Student: A proline sits in a loop at the edge of this site, just ahead of a helix with exposed hydrophobic side chains. It belongs to a UPF0033 domain-containing protein from Alphaproteobacteria, possibly shown here as a single domain.

Target sequence: MKNKNSEPKYFLDITKEVCPITFVRVRLQIEKMSPNEILEVLLQGEEPMSSILSSVEELGHTILSVDLDPPSDKVSPPIYRALIKSQAKGKDN

Starting minibinder, 83 residues: GSDIMKPIDRALDAVLELLTEEEVEEFLENFRGGDISTLRDMVDVLEYFKKILEEKAPEKNREAVRKAKKEIDRAIDELRRSR

This is the structural model for those sequences.
């Protein structure tokens, strides 16, 4: 399946929150989504971004892209925009 | 690290056996107006969930409530260790 202009249906801005609440927010949103729907998430900081995205992948969802937002890293800590595609649930876990 | 993510994930699994995602989100938004910005706040949220589950769960769900409380306590312990 080629990505052909995947448009996110949902948006979370969690740049103001810290782990683990950021992970909780992302997980709750993704689990309400239908398969193949896309969530756009704003995350601040490389470590929170890496930790949350790794955890989301372990749950079985797909990371479509991660980009700086704005496109340069002039913001400190940098803000990342991640697109996450929900995978079909095999179970409620 | 992300070592706290697994205990939190397991606690959420257990809670979601008893509550919907919408119910959990609603509780988070009502807890201190949704201002959950520190690890201490997260511990307080987890204590709050234990109370809600104990008060609201039907009798038929008591084993699931015990499991959820156990997973929540584990997550609290890990949060307190992750300083």

Tutor: That is the target's P20, close to its I21, F23 and V24, with the charged R25, R27 and K32 along the same helix. All structures and outcomes here are computational predictions, not measurements, so experiments might show different effects on binding.

Student: Each step applies swaps to the parent sequence, the best binder so far. We begin with D9G, E21Y and E22L. Binder D9 touches target F23 and has a salt bridge and backbone hydrogen bond with R27. Binder E21 touches target L28, E31 and K32, and binder E22 touches K32.

Tutor: The modelled interaction gets much weaker, and the parent stays. No reliable pose emerges. Removing three acids from beside a positive surface may be responsible, and glycine can also loosen a helix.

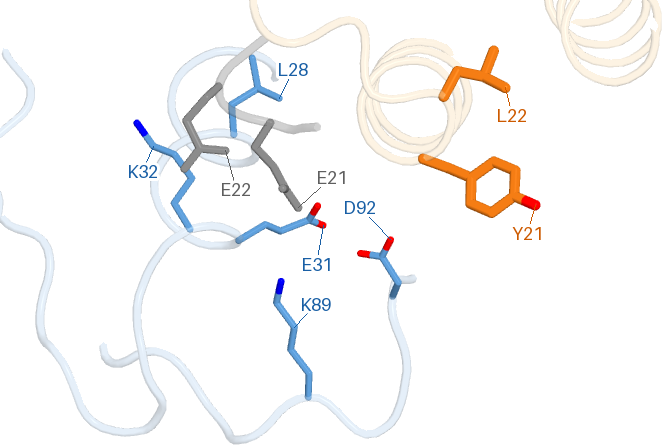
E21Y and E22L laid onto the parent's pose near target L28, E31 and K32, with old side chains gray, new ones orange and target residues blue. Here and below, any dashes link polar atoms that lie close in one sampled model; the description keeps to bonds found in a majority of the models.

Student: What about K6R with M42F? Binder K6 grazes target E58, while M42, in the third helix, rests on target P20 and I21.

Tutor: This is a better predicted binder and becomes the parent. Binder F42 keeps those contacts and reaches target V24, while R6 has no lasting contact. The ring plausibly covers the hydrophobic patch more fully, though neither swap is tested alone.

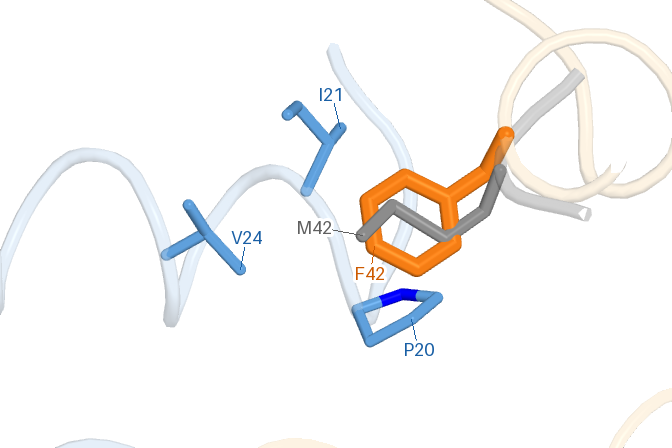
M42F beside target P20, I21 and V24.

Student: Next come D9N, D44E and L53V. Of these binder residues, only D9 engages the target, at F23 and R27.

Tutor: The modelled interface deteriorates, so they are dropped. Binder N9 keeps target F23 but loses R27, and the other two stay off the target. Giving up a salt bridge with nothing in return may explain it, as could changes within the third helix.

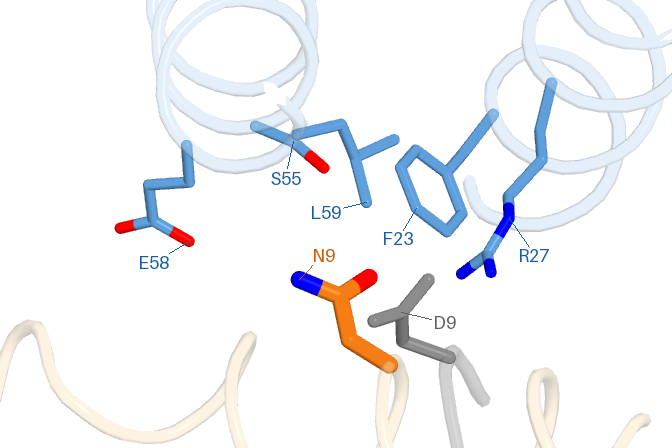
D9N with target F23, R27 and S55.

Student: And L16I, I36V and F42R? Binder L16 lies against target L28, the loop residue I36 brushes target I21, and F42 covers target P20, I21 and V24.

Tutor: Predicted binding is about unchanged, and the parent stays. The pose shifts: binder I16 meets target V24 and R27, V36 meets target V18, and R42 meets target C19. Binder D9 loses its bonds to target R27, but M5 gains target S55 and E58, so gains may offset losses.

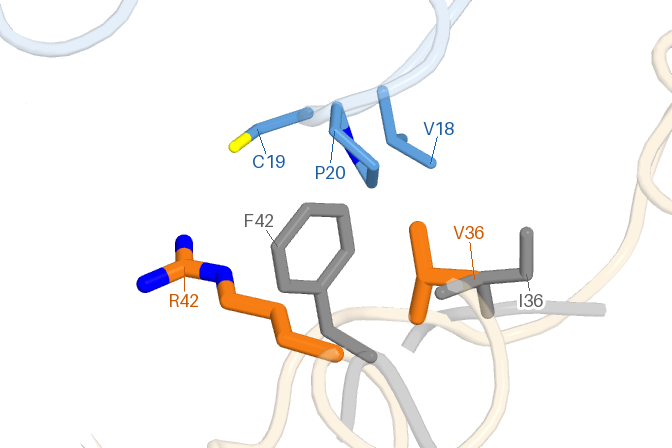
F42R and I36V near target V18, C19 and P20, with the old binder laid onto the new pose.

Student: Then M5D, S37D and L79E. Binder M5 sits against target C19 and F23, S37 skims target V18, and L79 leans on target P20.

Tutor: They make a poorer predicted binder and are set aside. None of the new acids holds a contact, and binder I8 loses target P20, although R6 gains a hydrogen bond to target S55. Burying charge against this nonpolar patch is probably too costly.

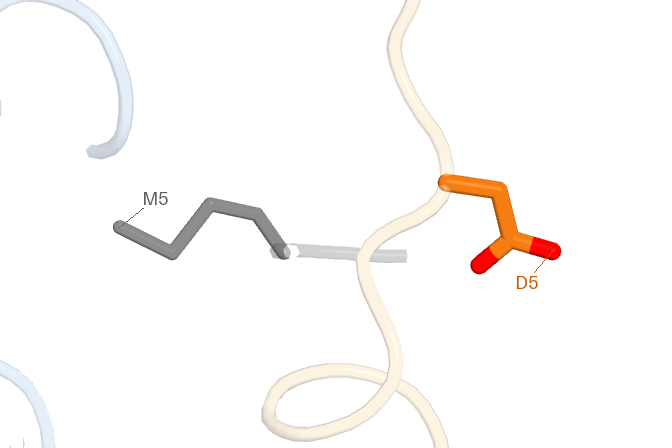
M5D, with the old binder laid onto the new pose and no target residue near enough to draw.

Student: Suppose we make M5V and L79I, where the parent touches target C19 and F23, and P20, respectively?

Tutor: The modelled interaction gets weaker, leaving the parent in place. Binder V5 retains only target F23, and I79 hardly reaches target P20. Both remain hydrophobic, so reach and shape seem to matter too: these side chains branch close to the backbone.

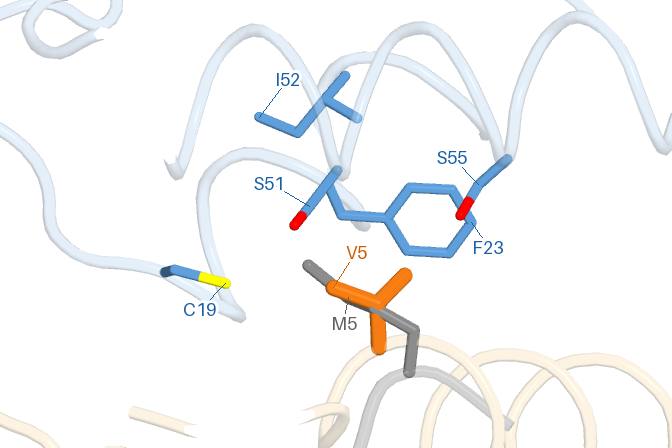
M5V near target C19, F23 and S51.

Student: How do E22S, E25R and L39M fare? Binder E22 touches target K32, and E25 forms a salt bridge with it while resting on target L28. Binder L39 lightly touches target V18, C19 and P20.

Tutor: The modelled interface deteriorates sharply, and none is kept. Binder S22 loses contact, M39 only grazes target P20, and R25 puts a positive charge beside target K32. Turning attraction into repulsion is a likely contributor.

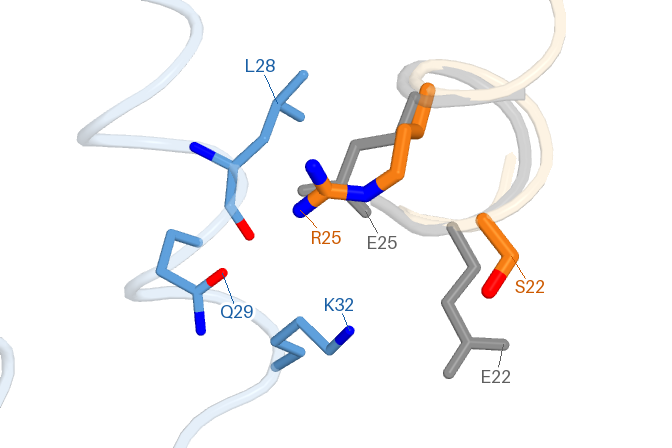
E25R and E22S facing target L28, Q29 and K32.

Student: Now D9Q, L16W and I36M. In the parent, these positions meet target F23 and R27, target L28, and, faintly, target I21.

Tutor: The result is a far poorer predicted binder, so the parent stands. In a shifted pose, binder Q9 keeps target F23 and hydrogen-bonds to S55, W16 spreads over target V24, R27, L28 and E31, and M36 touches target V18. Those gains don't explain the decline. Perhaps the bulky tryptophan forces a worse fit, with binder positions 9 and 12 both losing target R27.

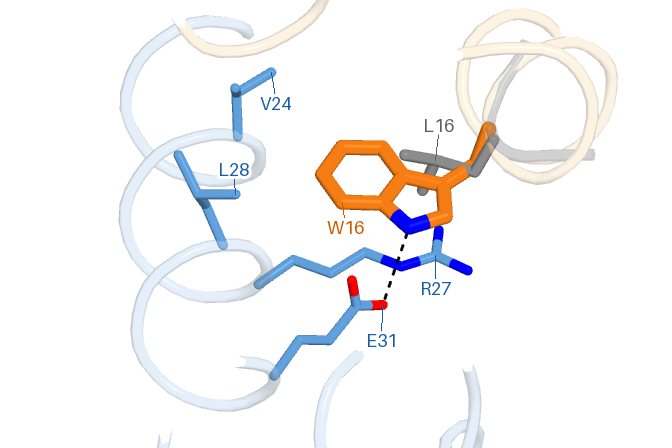
L16W against target V24, R27, L28 and E31, with the old binder laid onto the new pose.

Student: What happens with D13G and L39I? Binder D13 has a salt bridge to target R27, and L39 skims the target's proline loop.

Tutor: The modelled interaction gets far weaker, and both are discarded. No pose is trustworthy enough to give contacts. Glycine removes the acid and may destabilize the first helix, but the isoleucine could share the blame.

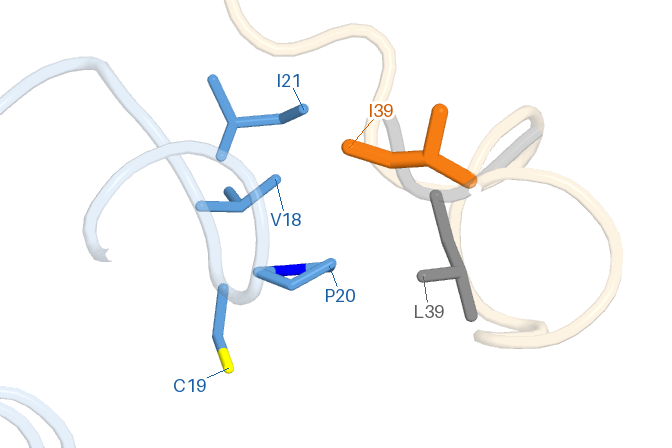
L39I near target V18, C19, P20 and I21.

Student: Consider D9H, V24T and K67R. Binder D9 still contacts target F23 and R27, binder V24 touches target L28, and K67 is off the interface.

Tutor: The modelled interface improves, and all three enter the parent. The pose shifts, with binder H9 against target F23, S51, I52 and S55, hydrogen-bonded to the last. Binder T24 keeps target L28, R67 makes no contact, and L12 leaves target R27 for P20 and F23. Histidine's ring may offer enough packing to repay the lost salt bridge, unlike asparagine or glutamine, though its effect isn't isolated.

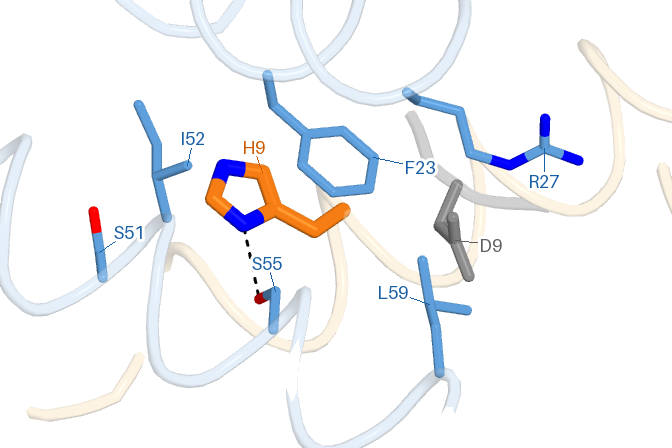
D9H among target F23, R27, S51, I52 and S55.

Student: Next are R6Y, I8V and R10K. Binder R6 now forms a salt bridge with target E58, R10 brushes that same acid, and I8 rests on target P20.

Tutor: We get a poorer predicted binder and keep the parent. Binder Y6 hydrogen-bonds to target E58, K10 loses touch, and V8 stays on target P20. A neutral hydrogen bond may be a poor substitute for the charge pair, and valine offers the proline less surface.

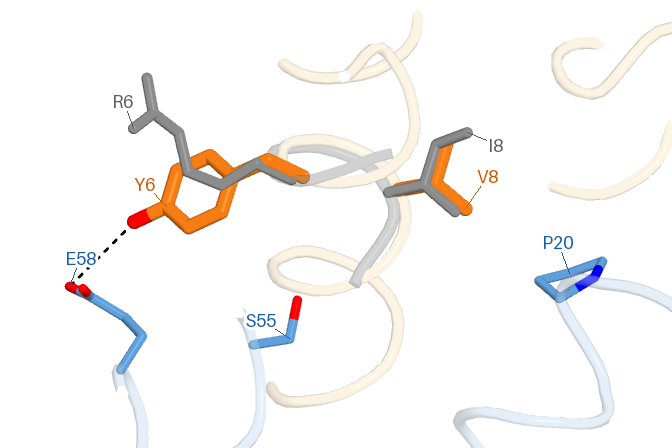
R6Y and I8V with target P20, S55 and E58.

Student: And E21D with L28P? Binder E21 pairs with target K32, while binder L28 lies across target I21, V24 and R25.

Tutor: The modelled interface deteriorates greatly, so neither carries forward. There is no dependable pose. Proline lacks the backbone hydrogen-bond donor a helix needs, so it probably distorts the second helix while removing leucine's packing. The shorter acid may contribute too.

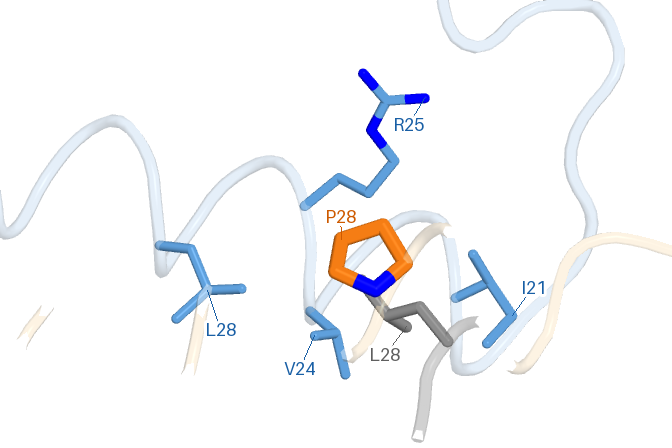
L28P opposite target I21, V24, R25 and L28.

Student: L16I returns, paired with Y48H. Binder L16 now touches target V24 and R27, and Y48 has no stable target contact.

Tutor: The modelled interaction gets stronger, giving a new parent. Binder I16 has the same partners and H48 has none, while binder D13 gains target F23 and E21 packs against target K32. A subtle reseating is possible, but the contacts don't show which swap helps.

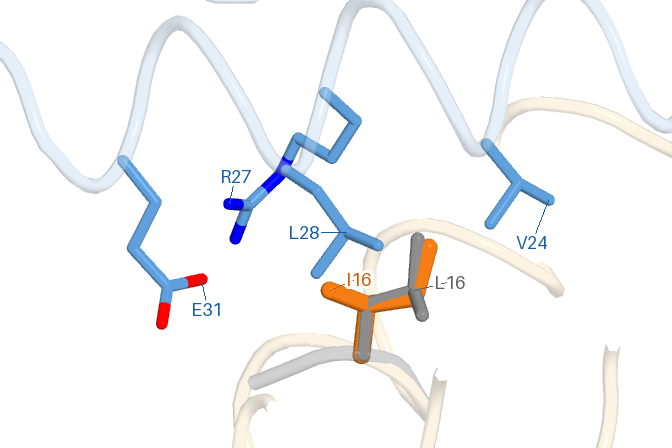
L16I beside target V24, R27, L28 and E31.

Student: What of V15A, E17D and F27V? Binder V15 is off the interface, E17 forms a salt bridge with target R27, and F27 just reaches target I21.

Tutor: Together they give a better predicted binder and join the parent. Binder D17 keeps the salt bridge, while A15 and V27 make no lasting target contact. Smaller side chains might let the helices settle differently, but the contacts leave the gain unexplained.

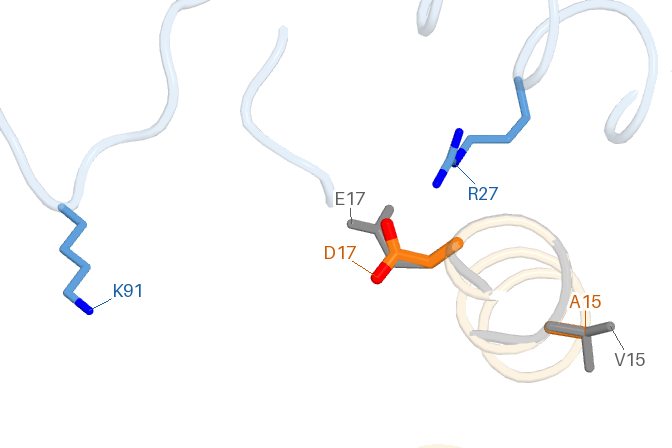
E17D and V15A with target R27 and K91.

Student: Then S37E and I72L, where neither binder residue currently holds on to the target?

Tutor: The modelled interface is about as good as before, and the parent stays. Both replacements remain out of contact, which probably explains the tolerance. Binder R6 loses a hydrogen bond to target S54 at no evident cost.

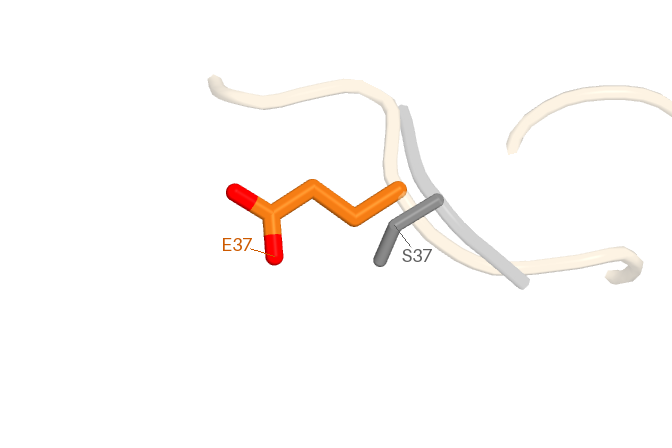
S37E, with no target residue close enough to show.

Student: How about I52R and K56V? Both sit in the binder's third helix without persistent target contacts.

Tutor: The modelled interaction holds roughly level, so they aren't adopted. Neither new residue engages the target, which may be why so little changes, though binder L28 loses target R25.

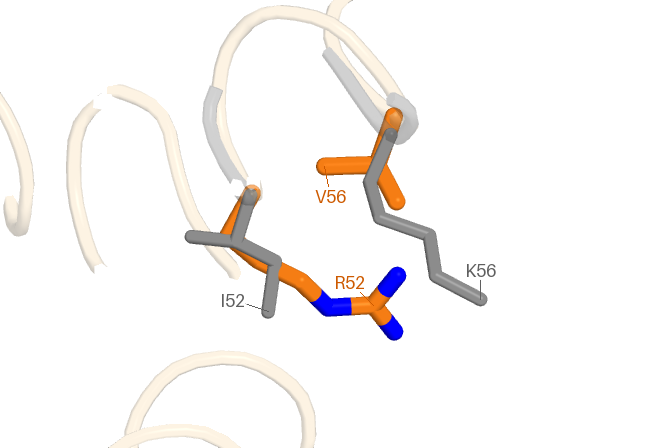
I52R and K56V, with no target residue within drawing range.

Student: Which design is best overall?

Tutor: The one carrying K6R, D9H, V15A, L16I, E17D, V24T, F27V, M42F, Y48H and K67R. It is a far better predicted binder than the start, and its interface is modelled with confidence.

Final sequence: GSDIMRPIHRALDAAIDLLTEEETEEVLENFRGGDISTLRDFVDVLEHFKKILEEKAPEKNREAVRRAKKEIDRAIDELRRSR

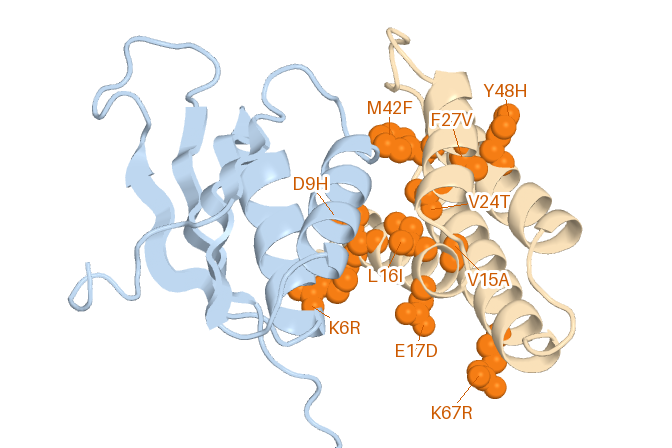
The final complex, with the target pale blue, the binder pale orange and side chains that differ from the start as orange spheres.

Student: So what does this target want from a binder?

Tutor: The predictions favor a hydrophobic cover for target P20, I21, F23 and V24, supplied by binder M5, I8, L12, I16, L28, I36, F42, V45 and F49. They also favor histidine at binder position 9, combining packing on target F23 with a hydrogen bond to S55.

Around that center they favor complementary charges: binder D13 and D17 for target R27, binder E21 for target K32, binder E25 for target R25, and binder R6 and R10 for target E58.

Since swaps come in groups, the warnings are inferences. The predictions lean against acids or shorter reach at binder positions 5 and 79, tryptophan at 16, a positive charge at 25, and glycine or proline in the helices that face the target.